How can a helical binder grip a surface of strands and loops where greasy side chains lie among charges and polar backbone groups? It has to cover the former while giving the latter partners or leaving them in water. That is the problem UPF0235 protein DCY98_01505, from unclassified Nitrospinota, poses to a 63-residue minibinder. All structures here, and all verdicts on whether binding rises, falls or holds, are computed rather than measured.

Target: MVLNLKEDKNGVVFTVKVQPRSSKNEICGIYGDAVKIKLTSPPVEGEANESLINFLSKSLNICKGQIEIIGGHKSKNKLIKMRGVKRERIEECLKQ

Starting binder: MSPAERRVRRLTREAAYLLRHAEEEGDDEPWFRTSREIFRVLNQMPNSDGLLEEFVEAVRAAQ

Co-folded model of the target and the binder:
């Protein structure tokens, strides 16, 4: 299955699937067409969304201001925009 | 306007409509399915930057 991702000159937009209440924060790889991410946070919308942004910022070594949840704020399936990030950077994180 | 551009703009309007109504259903699967179709088309186009931005703005506005 191919990751649902589109790159343009400004960055990337892609799909994430969040699993809350996990034992650790973790990028699990591609599940279907999304990057599966485990978070320790409870499934409370604001907490989970903030935890996701913090984790992605650290994992990709980019500023939180480069990361936006553009859709799926109340869902485990989220559409993420990252400014100034290329597809290759996402793929590198998936290898780890 | 090319057929691919026309298709993306139609799907973008559909995705925004579905997103605005997802709260009533409690189910966001239809708009995510539409978003996946949009990305499939965009990834086949040689230049789609403006259309991606249109989609992102439409999603932002629907919330």
């Amino acid at each position: 299955m191919v990751l649902n991702l589109k790159e343009d000159k400004n960055g990337v937009v892609f799909t994430v699937k969040v699993q809350p209440r996990s034992s650790k924060n973790e990028i699990c790889g591609i599940y279907g067409d999304a990057v599966k991410i485990k978070l320790t946070s409870p499934p409370v919308e604001g907490e989970a969304n903030e935890s996701l942004i913090n984790f992605l910022s650290k994992s990709l070594n980019i500023c939180k201001g480069q990361i936006e949840i553009i859709g799926g704020h109340k869902s485990k399936n989220k559409l993420i925009k990252m400014r100034g990030v290329k597809r290759e950077r996402i793929e590198e994180c998936l290898k780890q | 306007m090319s057929p691919a551009e026309r298709r993306v703009r139609r799907l973008t309007r559909e995705a925004a409509y579905l997103l605005r109504h997802a709260e009533e259903e409690g189910d966001d699967e239809p708009w995510f399915r539409t978003s996946r179709e949009i990305f499939r088309v965009l990834n086949q186009m040689p230049n789609s930057d403006g259309l991606l931005e249109e989609f992102v703005e439409a999603v932002r506005a629907a919330q």

Each mutant is made from the current lead, initially the starting binder, and compared with it. Mutations are always in the binder.

With Phe32 to Ala, Asp49 to His, Val56 to Trp and Arg60 to His, is the binder predicted to attach better? No, far less well. No reliable complex emerges, so the new contacts are unknown. The mutant gives up a ring that lay against target Thr15, Asn77 and Lys78, and an arginine that paired with target Glu68, but no single mutation can be blamed.

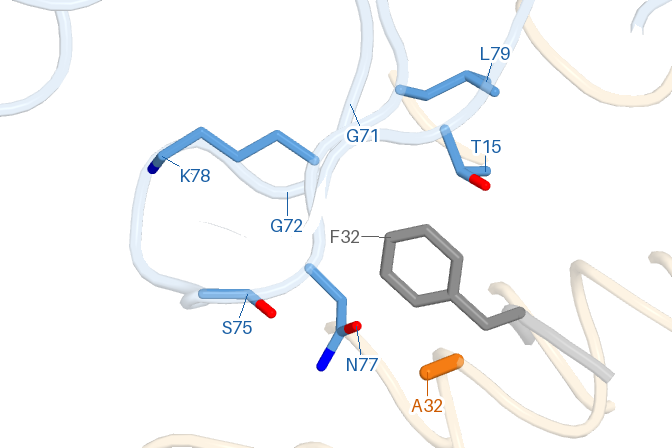
Phe32 to Ala near target Thr15, Asn77 and Lys78, with the old side chain gray, the new one orange and target residues blue. The close-ups each come from a single predicted structure, whose polar contacts are dashed; the text goes by what most predictions agree on, which may be fewer bonds.

Does Asn43 to Ala make the binder less effective? Yes, it is predicted to bind less well. Asn43, on helix 2, hydrogen-bonds to the backbone of target Leu5. Alanine has no amide and keeps no lasting contact, which probably explains the loss.

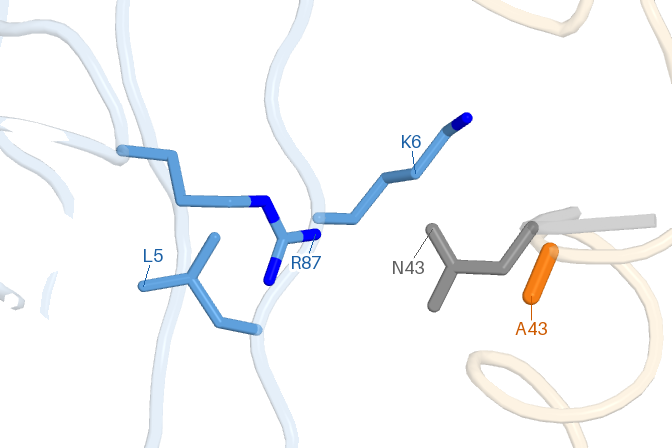
Asn43 to Ala near target Leu5 and Lys6.

Are Asp28 to Ile, Phe32 to Tyr, Arg36 to His and Asp49 to His expected to increase affinity? No, a large decrease is expected. Tyr32 and His36 both hydrogen-bond to target Asp33, but Arg36's salt bridge to it disappears, as does Asp28's hydrogen bond to target Ser75. These losses may outweigh the new bonds.

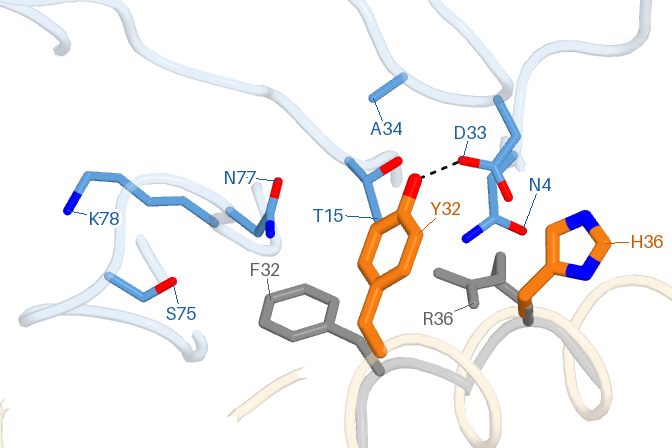
Phe32 to Tyr and Arg36 to His near target Thr15, Asp33 and Asn77.

Does Pro3 to Glu compromise binding? No, predicted binding roughly matches the current lead's. Neither residue makes steady contact with the target from this spot on helix 1, and proline stays.

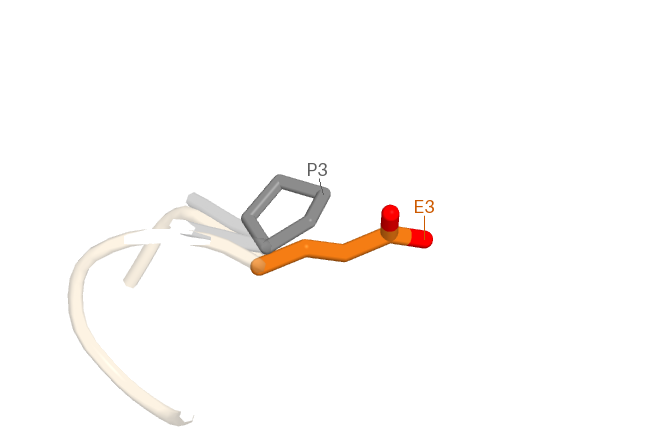
Pro3 to Glu, with no target residue near enough to draw.

Is complex formation favored or disfavored by Phe39 to Arg? Neither, as little change is predicted. Phe39, on helix 2, touches target Asn4, Leu5, Lys6, Val13 and Leu79. Arginine still lies against Lys6 and Val13, and its hydrogen bonds to target Thr15 and the Asn4 backbone may offset the lost packing. The mutation is not kept.

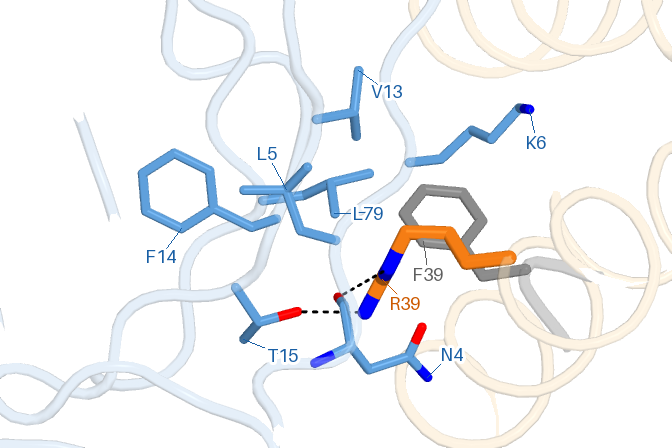
Phe39 to Arg near target Asn4, Lys6, Val13 and Thr15.

After Phe39 to Ile, Leu42 to Phe, Arg60 to Leu and Gln63 to Tyr, does the binder attach better? No, it is predicted to attach less well. Ile39 reaches target Phe14 but leaves Lys6, Val13 and Leu79, while Phe42 still touches Lys6. Position 60 trades its salt bridge with target Glu68 for packing against Ile70, and Tyr63 hydrogen-bonds to target Glu45 instead of Ile70 and His73. Any of these could contribute.

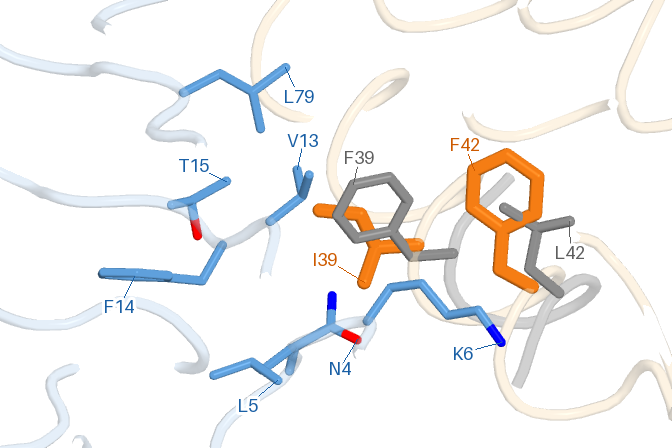
Phe39 to Ile and Leu42 to Phe near target Lys6, Val13 and Phe14.

Does Val56 to Trp render the binder less effective? Yes, predicted binding is far weaker. Valine, on helix 3, rests on target Ile70. Tryptophan instead meets target Val13 and Lys81, and binder Leu52 loses its hold on Val13, suggesting that the large ring crowds its neighbor.

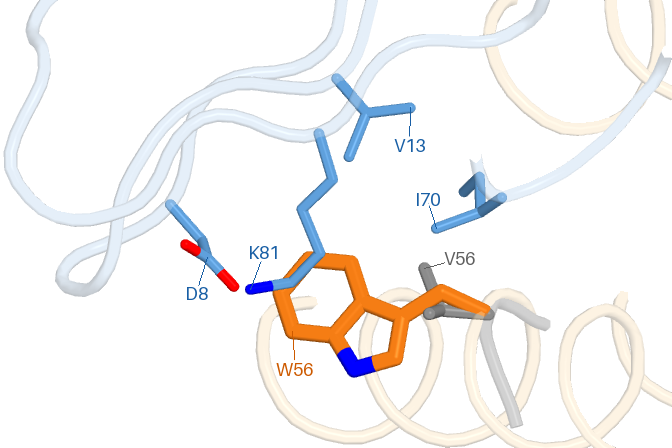
Val56 to Trp near target Val13, Ile70 and Lys81.

Should we expect higher affinity from Asp28 to Glu, Phe39 to Trp, Leu42 to Tyr and Gln63 to Arg? No, a steep drop is expected. All four enlarge side chains that already touch the target. Crowding is plausible, but there is no trustworthy model of the complex to check it against.

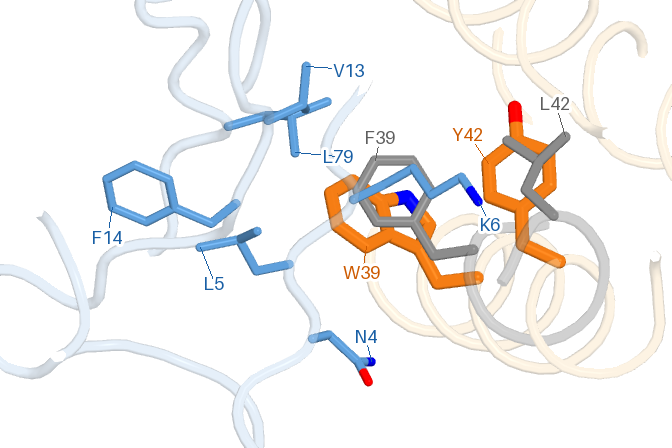
Phe39 to Trp and Leu42 to Tyr near target Lys6, Val13 and Leu79.

Does Gln63 to Phe compromise binding? Yes, predicted binding suffers. The binder's terminal glutamine hydrogen-bonds to target His73 and the Ile70 backbone. Phenylalanine lies against target Gly71 and His73, but its ring can replace neither bond.

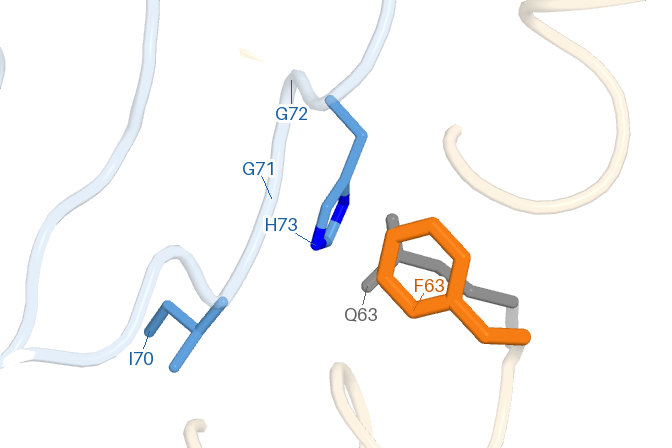
Gln63 to Phe near target Ile70, Gly71 and His73.

Does Gln63 to Asn favor or disfavor complex formation? Neither; the prediction is about the same. The shorter amide loses target His73 but keeps the bond to the Ile70 backbone, which appears sufficient. The current lead retains glutamine.

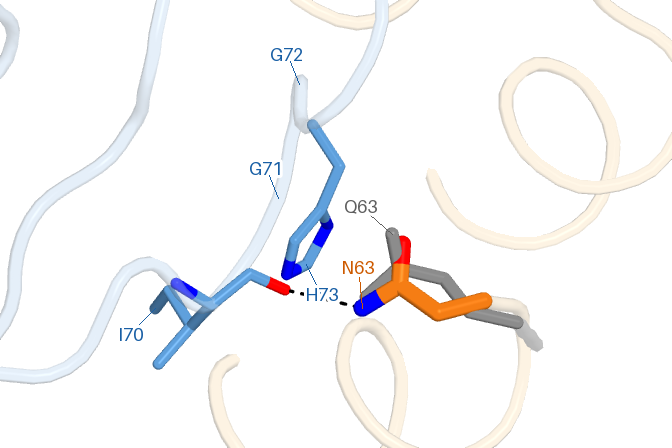
Gln63 to Asn near target Ile70 and His73.

Can you say whether the binder attaches better after Leu42 to Ile? It is predicted to attach less well. Both isomers touch target Lys6, so that contact does not explain it. Binder Trp31 loses target Leu79 while binder Val59 gains it, hinting that branching nearer the backbone changes how the helices sit.

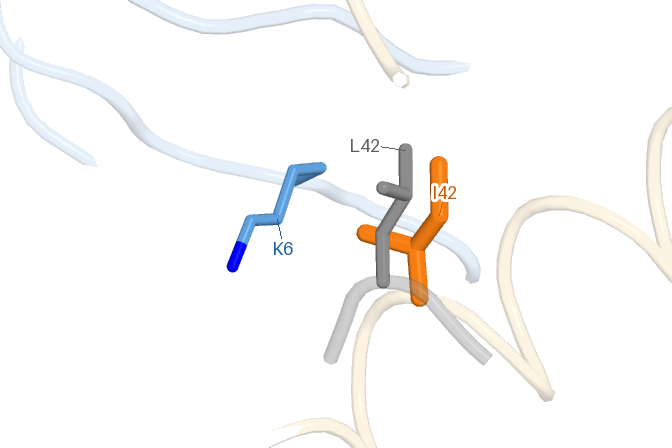
Leu42 to Ile beside target Lys6.

Do Ala4 to Ser, Phe39 to Leu, Ser48 to Thr and Val56 to Leu make the binder less effective? No, it is predicted to be far more effective, and all four pass into the current lead. Leu39 settles on target Val13 and Phe14, and Leu56 reaches Val13 while keeping Ile70. Thr48 preserves a hydrogen bond to target Lys6, and Ser4 has no lasting partner. Elsewhere, binder Asp28 and Glu29 gain hydrogen bonds to target Asn77, and Glu29 pairs with target Lys17. The leucines may fit the hydrophobic patch better, though no mutation's share is isolated.

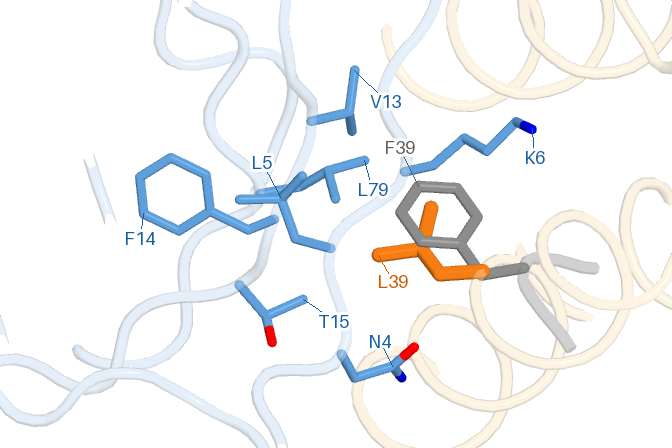
Phe39 to Leu near target Val13 and Phe14.

Is affinity expected to rise with Asn43 to Ala, Pro46 to Lys, Leu52 to Val and Leu56 to Ser? No, a decrease is expected. Val52 and Ser56 both fall short of target Val13, and Ala43 again forfeits the bond to target Leu5, while Lys46 finds no steady partner. Since Asn43 to Ala is unfavorable alone, the cost of the thinner packing is uncertain.

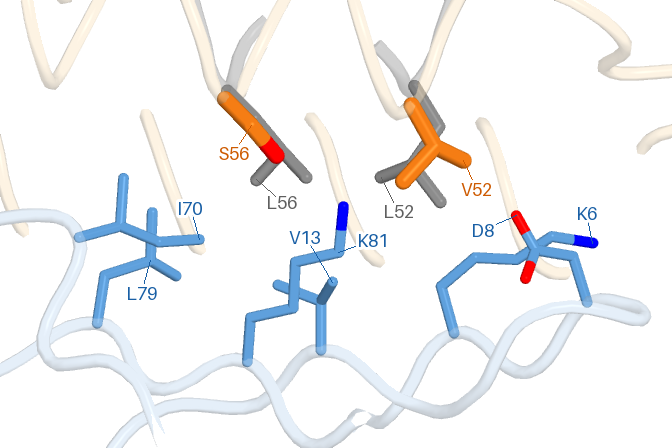
Leu52 to Val and Leu56 to Ser near target Lys6, Val13 and Ile70.

Does Gln63 to Tyr compromise binding relative to the current lead? Yes, modelled binding weakens. Tyrosine hydrogen-bonds to target Glu45 but gives up glutamine's bond to His73 and its contact with Gly71. As with phenylalanine, a ring seems to suit this target loop less than an amide does.

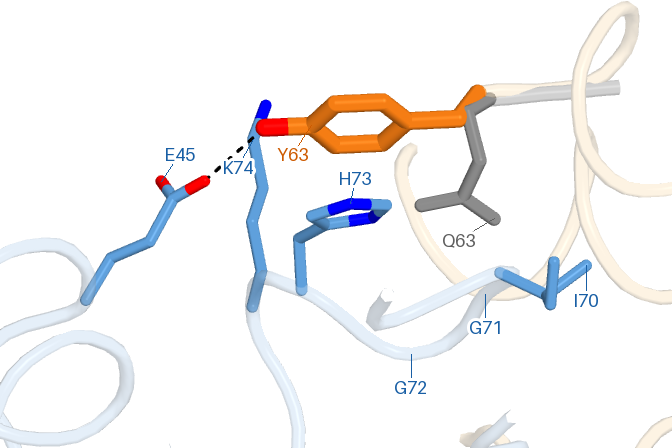
Gln63 to Tyr near target Glu45, Gly71 and His73.

Is the complex favored or disfavored by Glu23 to Tyr, Trp31 to Ser, Phe32 to Ser and Glu53 to Asn? It is predicted to be strongly disfavored. Trp31 covers target Gly71, Gly72 and Leu79, and Phe32 spreads across target Thr15, Lys17, Ala34, Asn77 and Lys78. The serines only graze the surface, the binder shifts, and polar links from its Asp28 and Glu29 break. Losing the rings is a likely cause, though not an isolated one.

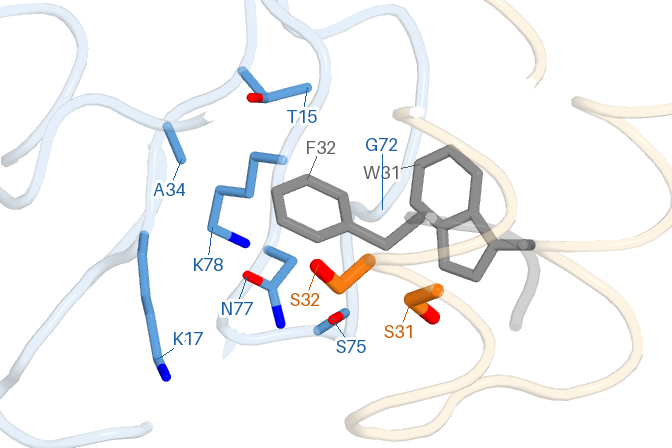
Phe32 to Ser and Trp31 to Ser near target Thr15, Gly72 and Asn77.

After Arg36 to Gln, does the binder attach better than before? Yes, it is predicted to, and this mutant becomes the current lead. Glutamine gives up the salt bridge with target Asp33 but still touches it, keeps the backbone hydrogen bond with target Asn4, and adds a bond to Thr15. Binder Arg40 pairs with Asp33 in this mutant, perhaps making a charge at position 36 unnecessary.

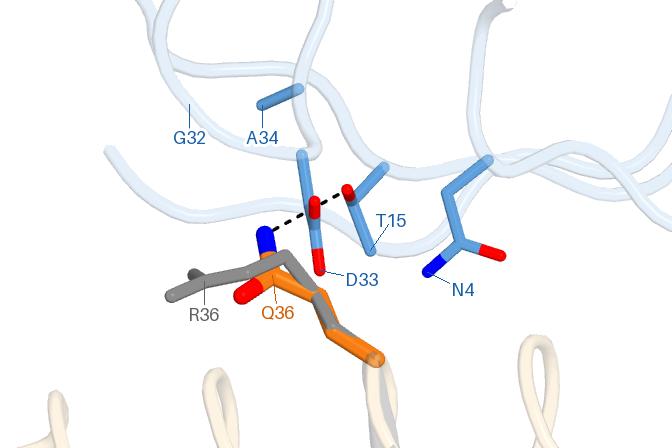
Arg36 to Gln near target Asn4, Thr15 and Asp33.

The best design overall, predicted to bind far better than the start, carries Ala4 to Ser, Arg36 to Gln, Phe39 to Leu, Ser48 to Thr and Val56 to Leu: MSPSERRVRRLTREAAYLLRHAEEEGDDEPWFRTSQEILRVLNQMPNTDGLLEEFLEAVRAAQ

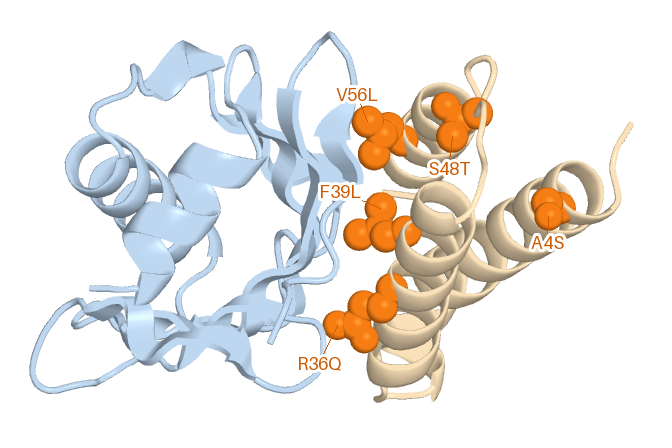
The final complex, with the target pale blue, the binder pale orange and side chains that differ from the start as orange spheres.

For this target, the predictions favor hydrophobic side chains of moderate size on binder helices 2 and 3: leucines at 39, 52 and 56 around target Val13, and at 42 against target Lys6. Position 39 also tolerates arginine. Binder Trp31 and Phe32 supply broad aromatic cover, while Phe55 and Val59 rest on target Leu79.

Around that core, they favor amides at binder positions 36, 43 and 63, hydrogen-bonding to target Thr15, the Leu5 backbone, and His73 or the Ile70 backbone. The best design also keeps the polar links of its Asp28, Glu29, Arg40 and Arg60. The predictions argue against tryptophan at 56, isoleucine at 42, alanine at 43 and aromatic rings at 63 and, less certainly, against shrinking the side chains at 31, 32, 52 or 56.